# Designing a minibinder against phage PAJU2 structural protein 3

The target is structural protein 3 of Pseudomonas phage PAJU2. Its binding site combines a phenylalanine-rich strand and loop with a neighboring helix and the loop leading into it.

Target sequence: AKNNVVKAQGTDLYFIDPDTHVVMNAGCITSLSGIDTSIDQIETTCLNETARSYVAGLATPGTATFSINTNPQDPVHIRLLELKNAGVSLDWAVGWSDGTSAPTAVLDSSGEYDFDVPADRSWLLFEGYMNSFSFEFAQNAVVTSSIGIQVSGEPVLIPKSTS

The binder has 65 residues and three helices.

Starting sequence: SFNYTPEDREIIERIARQLAKQHGYDAEKDAGNPDYLQLLANIEAFAQGMPPEDLERFLELIAQQ

Structure prediction before any mutation:
Amino acid sequence: AKNNVVKAQGTDLYFIDPDTHVVMNAGCITSLSGIDTSIDQIETTCLNETARSYVAGLATPGTATFSINTNPQDPVHIRLLELKNAGVSLDWAVGWSDGTSAPTAVLDSSGEYDFDVPADRSWLLFEGYMNSFSFEFAQNAVVTSSIGIQVSGEPVLIPKSTS
Amino acid sequence: SFNYTPEDREIIERIARQLAKQHGYDAEKDAGNPDYLQLLANIEAFAQGMPPEDLERFLELIAQQ
């Protein structure tokens, strides 16, 4: 039987559309690399104190690479490509597989929209612009895209509330 | 499954050539290359999942890369 449990094991990538201020779901990511503190720190919150040493490795801004399944009927994927071509810096939120809730966008005191993330899920928040958006076409396989994001500033990790 | 006009099918073919070029193929040099032809077919299958109203916009966006 078809079961959403398989998809709930993945993580979700969200962004705030800079024009409409709507939180958009880019899809369940199938891999993540280049952000040493995001996946490692969420996993280390579940594992032990030793993994907190990986947070220090992200002191230098770098490129994060995400892989998603590309859906030709999903307008969010066309919107992502528009925003990549425009070179605009976006707010990103990675929602971990320890929850399924979506974030919301809230207006802060300076007039900027920021993520408000639920406590029942772990999150990695960061800013950055897309510097690559590629497609992989394999025979009899789901089309995937790799999205490269030049991260700016320091990512913020918000672990799931345990209480 | 969408109903494509002949113009839509031409745009799909252009999408395939553009993305194959971005994968390192040259339409003249690789015209008989089985790997190139297979890649074109794979891309066309993907693009045929796209609503007709999105085809021209998608072509524009990938050409800007």

All structures and outcomes here are computed predictions, plausible but untested by experiment. Each step edits the best design so far, the incumbent, and is compared with it.

## The target's helix and phenylalanine patch

Step 1. What happens when Arg57Lys swaps one positive side chain for another in binder helix 3?

Result: Predicted binding is essentially unchanged, and the starting design remains the incumbent. Both side chains lie against target Glu82 and form a salt bridge with it, so either positive group seems to serve.

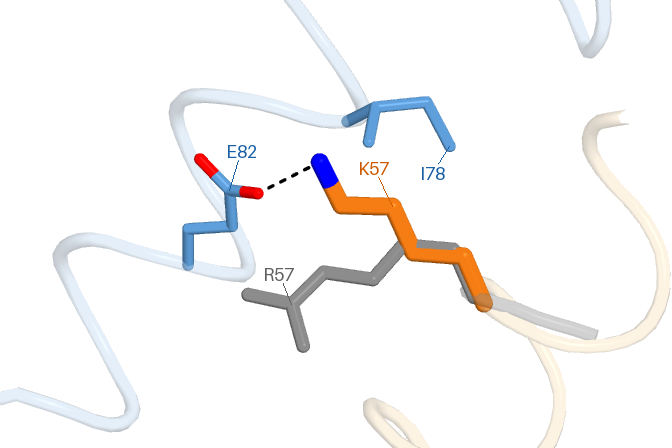
Arg57Lys beside target Ile78 and Glu82, with the old side chain in gray, the new one in orange and target residues in blue. The close-ups each come from a single predicted structure, whose polar contacts are dashed; the text counts only contacts that most of the models share.

Step 2. How does the larger ring of His23Tyr fare in binder helix 1?

Result: The edit is expected to make little difference and is set aside. Histidine hydrogen-bonds to the backbone of target Phe135 and rests against Phe137. Tyrosine does both and also bonds to the Phe137 backbone. An extra hydrogen bond need not pay, perhaps because its partners must first give up water.

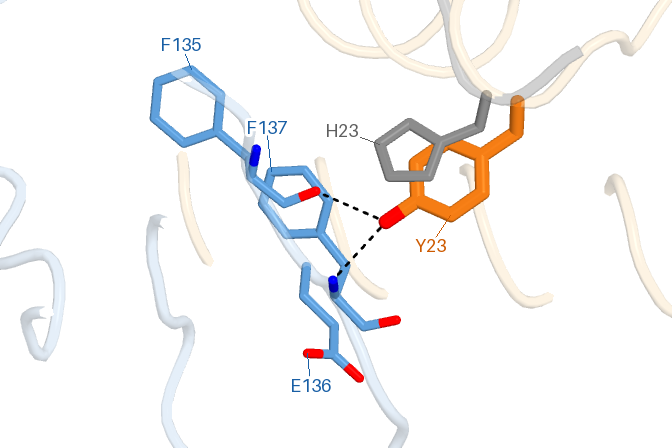
His23Tyr beside target Phe135, Glu136 and Phe137.

Step 3. What does an aromatic ring do in binder helix 2, through Ile43Phe?

Result: Predicted binding is reduced, so Ile43 stays. Isoleucine touches target Phe137, and phenylalanine reaches Val143 as well. Although some contacts appear elsewhere, binder Leu19 and His23 lose Phe137, and Gln38 loses target Gln139. The ring may be displacing its neighbors.

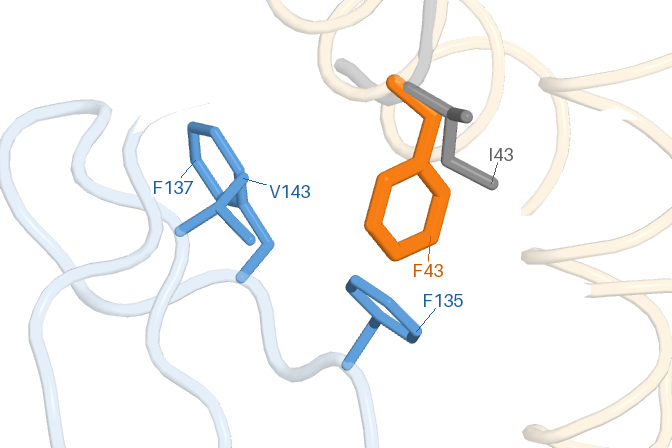
Ile43Phe with target Phe135, Phe137 and Val143.

Step 4. And a flexible chain in the same place, Ile43Met?

Result: This is also expected to hurt and is dropped. Methionine only grazes target Phe135, Phe137 and Val143, and the same neighboring contacts disappear. Both replacements suggest that isoleucine's compact, branched shape helps seat the binder around Phe137.

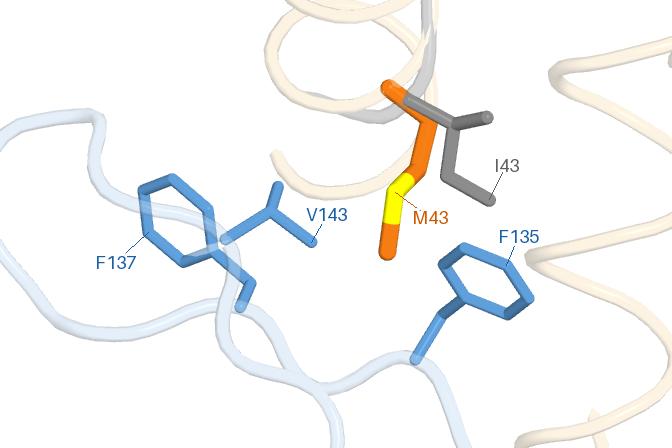
Ile43Met with target Phe135, Phe137 and Val143.

Step 5. What comes of combining Leu19Val, Leu39Val and Ile62Tyr, one in each binder helix?

Result: Predicted binding is slightly reduced, and none is kept. The valines retain the leucines' partners: target Phe137 for both, and Phe135 for position 19. Tyr62 settles against target Leu81 and Phe135, which isoleucine only brushes. Elsewhere, binder Asn42 gains target Ala138, but binder Phe46 trades Phe137 for Phe135, and Gly49 loses its backbone hydrogen bond to target Gln73. No single edit can be blamed.

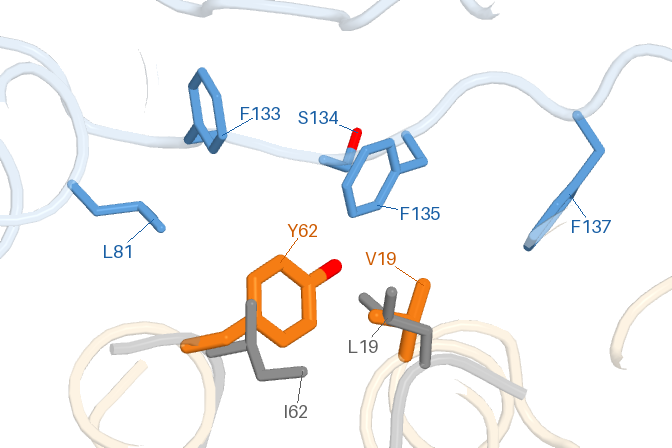
Leu19Val and Ile62Tyr with target Leu81, Phe133, Phe135 and Phe137.

## The target's loops

Step 6. Does shortening an amide side chain in binder helix 2, Gln38Asn, matter?

Result: Predicted binding stays about level, and the incumbent stands. Glutamine leans on target Gln139, whereas asparagine finds no lasting partner. That contact appears to contribute little.

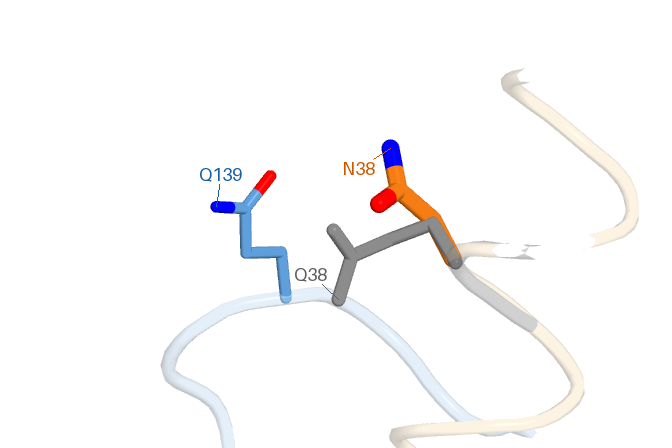
Gln38Asn beside target Gln139.

Step 7. What happens with His23Asn, Asn42Leu and Asp54Trp together, again spanning the three helices?

Result: Predicted binding is improved, and all three edits enter the new incumbent. Leu42 fits against target Phe137, Ala138 and Gln139, which asparagine hardly reaches. Trp54 covers target Gln73, Asp74, Pro75 and Ile78, where aspartate has no stable contact. Asn23 merely skims target Phe135, giving up histidine's contacts. Binder Gln38 and Gln65 also gain hydrogen bonds to target Gln139 and Lys84, respectively. Burying more nonpolar surface may explain the gain, but this step cannot divide the credit.

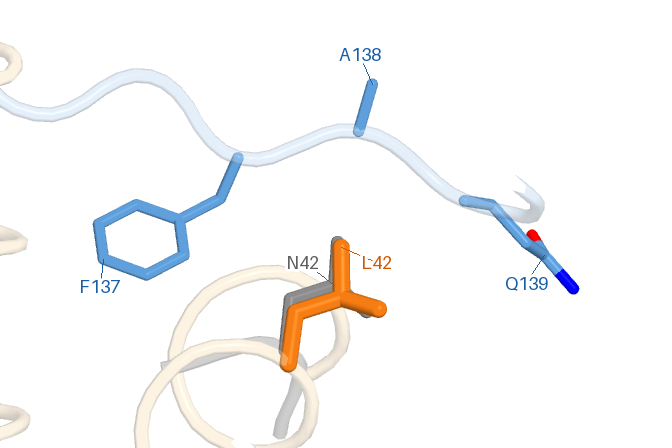
Asn42Leu with target Phe137, Ala138 and Gln139.

Step 8. What if Leu42Asn alone is made, reversing one of those edits?

Result: The reversal is expected to hurt, so Leu42 stays. Close contact with target Phe137, Ala138 and Gln139 fades, and the new hydrogen bonds from binder Gln38 and Gln65 vanish. This isolates a contribution from leucine, whose nonpolar chain probably suits the Phe137 ring better than an amide does.

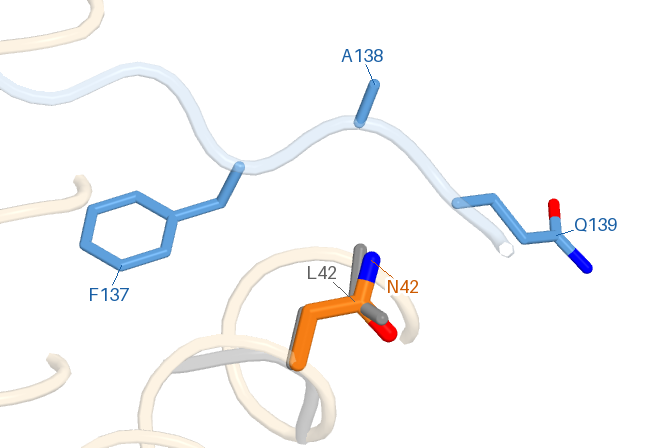
Leu42Asn with target Phe137, Ala138 and Gln139.

Step 9. How does binder helix 3 take the smaller side chain of Trp54Leu?

Result: Predicted binding is about unchanged, and Trp54 remains. Leucine abandons the target patch of Gln73, Asp74, Pro75 and Ile78 and only brushes Pro72, while binder Phe2 and Phe58 also lose contacts. These losses do not explain the level outcome; tryptophan's broad footprint seems dispensable.

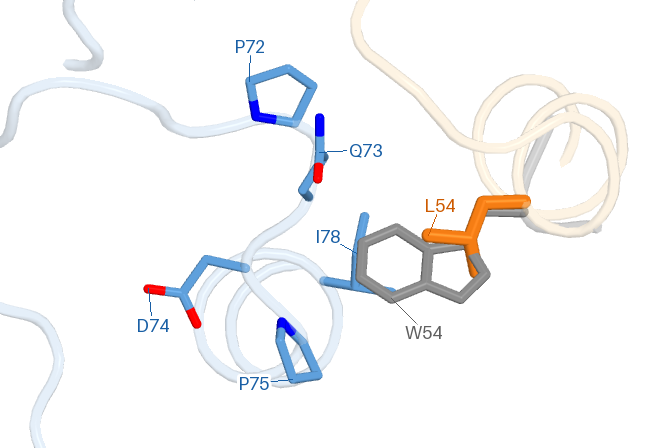
Trp54Leu with target Pro72, Gln73, Asp74, Pro75 and Ile78.

Step 10. Does moving a branch point, as Leu42Ile does, change anything?

Result: It is expected neither to help nor to hurt, and leucine is retained. Isoleucine meets the same target residues, Phe137, Ala138 and Gln139. Alongside step 8, this suggests that nonpolar character matters more here than exact shape.

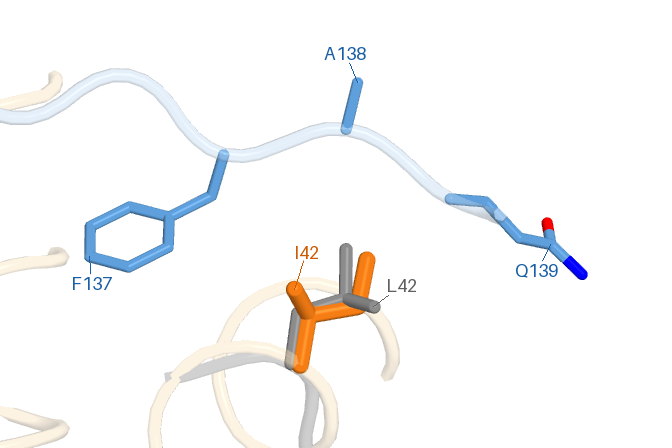
Leu42Ile with target Phe137, Ala138 and Gln139.

## The binder's third helix and C-terminus

Step 11. What follows when Gln65Asn shortens the binder's terminal side chain?

Result: The edit is expected to help and joins the incumbent. Asparagine keeps glutamine's hydrogen bonds to target Lys84 and the Phe133 backbone. It adds contact with Leu81 and a bond from its own backbone to Lys84. The shorter chain may draw the terminus closer.

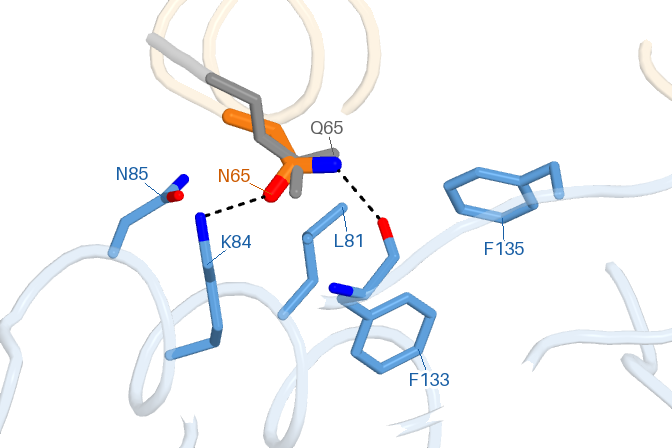
Gln65Asn with target Leu81, Lys84, Asn85, Phe133 and Phe135.

Step 12. What about exchanging a charge for a polar ring, Arg57Tyr?

Result: Predicted binding is slightly improved, and Tyr57 is carried forward. The salt bridge to target Glu82 becomes a hydrogen bond, and the side chains stay in contact. Since arginine, lysine and tyrosine all serve, a polar partner lying along Glu82 seems sufficient, with or without charge.

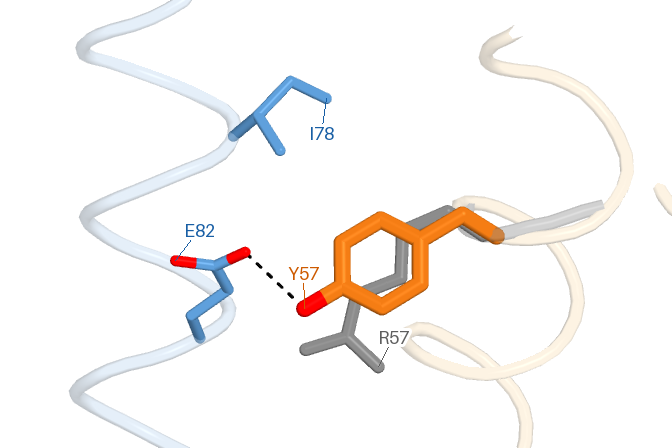
Arg57Tyr beside target Ile78 and Glu82.

Step 13. How does this incumbent respond to Trp54Ile?

Result: Little changes in predicted binding, so tryptophan stays. Its broad contact gives way to a light touch on target Pro72 and Ile78, and binder Phe2 again loses target Gln73. As with leucine, the large ring appears optional.

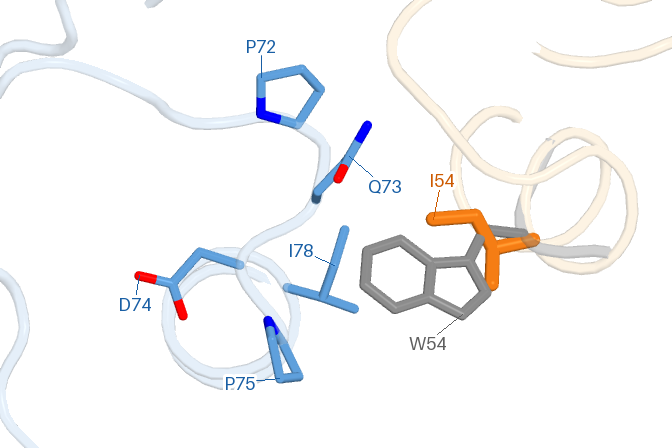
Trp54Ile with target Pro72, Gln73, Asp74, Pro75 and Ile78.

Step 14. With Tyr57 present, what does restoring glutamine through Asn65Gln do?

Result: It is expected to hurt slightly, and Asn65 is kept. In this comparison both residues touch target Leu81 and hydrogen-bond to Lys84 and the Phe133 backbone. The direction agrees with step 11, but the contacts do not account for it.

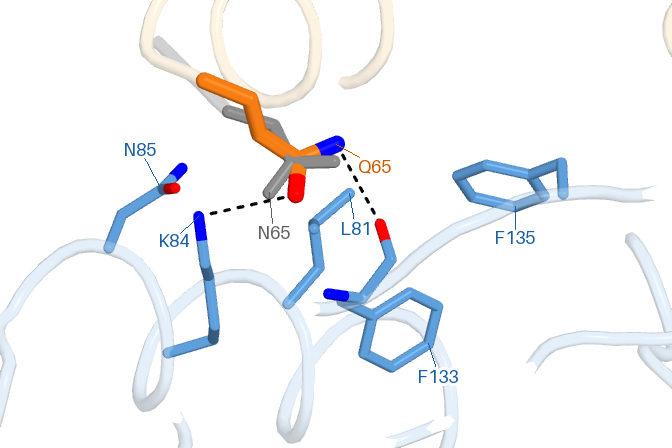
Asn65Gln with target Leu81, Lys84, Asn85, Phe133 and Phe135.

Step 15. What is the joint effect of Trp54Glu, Tyr57Arg and Asn65Gln?

Result: Predicted binding is reduced, and the incumbent holds. Glu54 loses tryptophan's patch and scarcely reaches target Ile78, Arg57 restores the salt bridge to Glu82, and Gln65 keeps asparagine's partners. The two reversals may add their small costs. Glutamate could also be unwelcome near target Asp74, but its effect is not isolated.

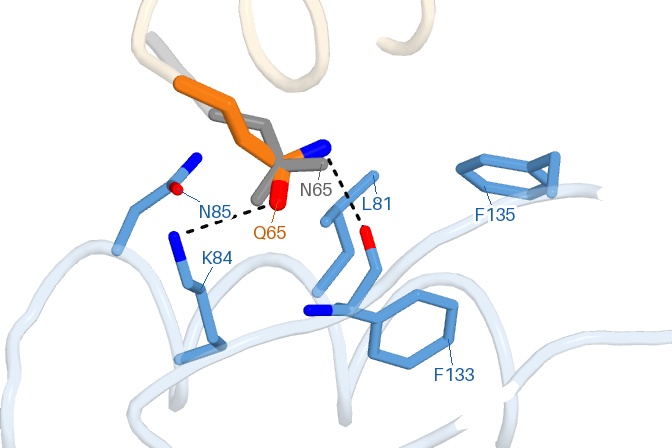
Asn65Gln, one of this step's edits, with target Leu81, Lys84, Asn85, Phe133 and Phe135.

## The whole interface

The best design is the incumbent from step 12, carrying His23Asn, Asn42Leu, Asp54Trp, Arg57Tyr and Gln65Asn. Its predicted binding is greatly improved over the start, and its interface is modelled with confidence.

Final sequence: SFNYTPEDREIIERIARQLAKQNGYDAEKDAGNPDYLQLLALIEAFAQGMPPEWLEYFLELIAQN

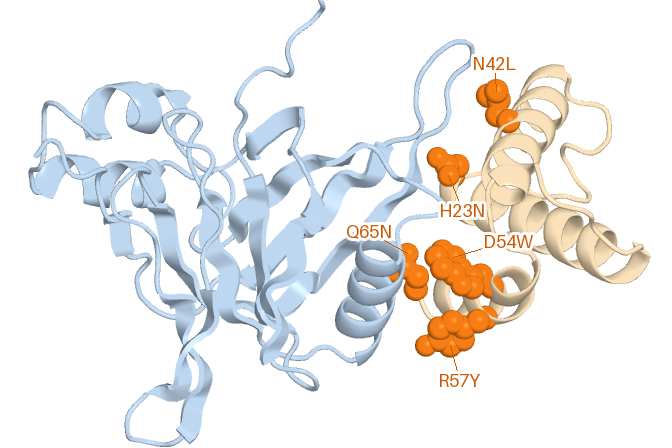
The final complex, with the target in pale blue, the binder in pale orange and side chains that differ from the start as orange spheres.

What does this target want from a binder? The predictions favor nonpolar cover for its phenylalanines. Binder Leu19, Leu39, Leu42, Ile43 and Phe46 surround target Phe137, while Leu19, Phe58 and Ile62 meet Phe135. Binder Phe58 and Leu61 extend the cover onto the target helix, though neither they nor Phe46 are tested by an edit. The clearest preferences are leucine or isoleucine at position 42 and isoleucine at 43.

Around that core, the predictions favor asparagine at binder position 65, bonding to target Lys84 and the Phe133 backbone, and mildly favor tyrosine at 57 against Glu82. Position 54 accepts tryptophan, leucine or isoleucine, and positions 23 and 38 appear tolerant of the replacements tried. They disfavor asparagine at 42, phenylalanine or methionine at 43, and the longer glutamine at 65. They also caution against gaining contacts at one position while loosening the fit around target Phe137.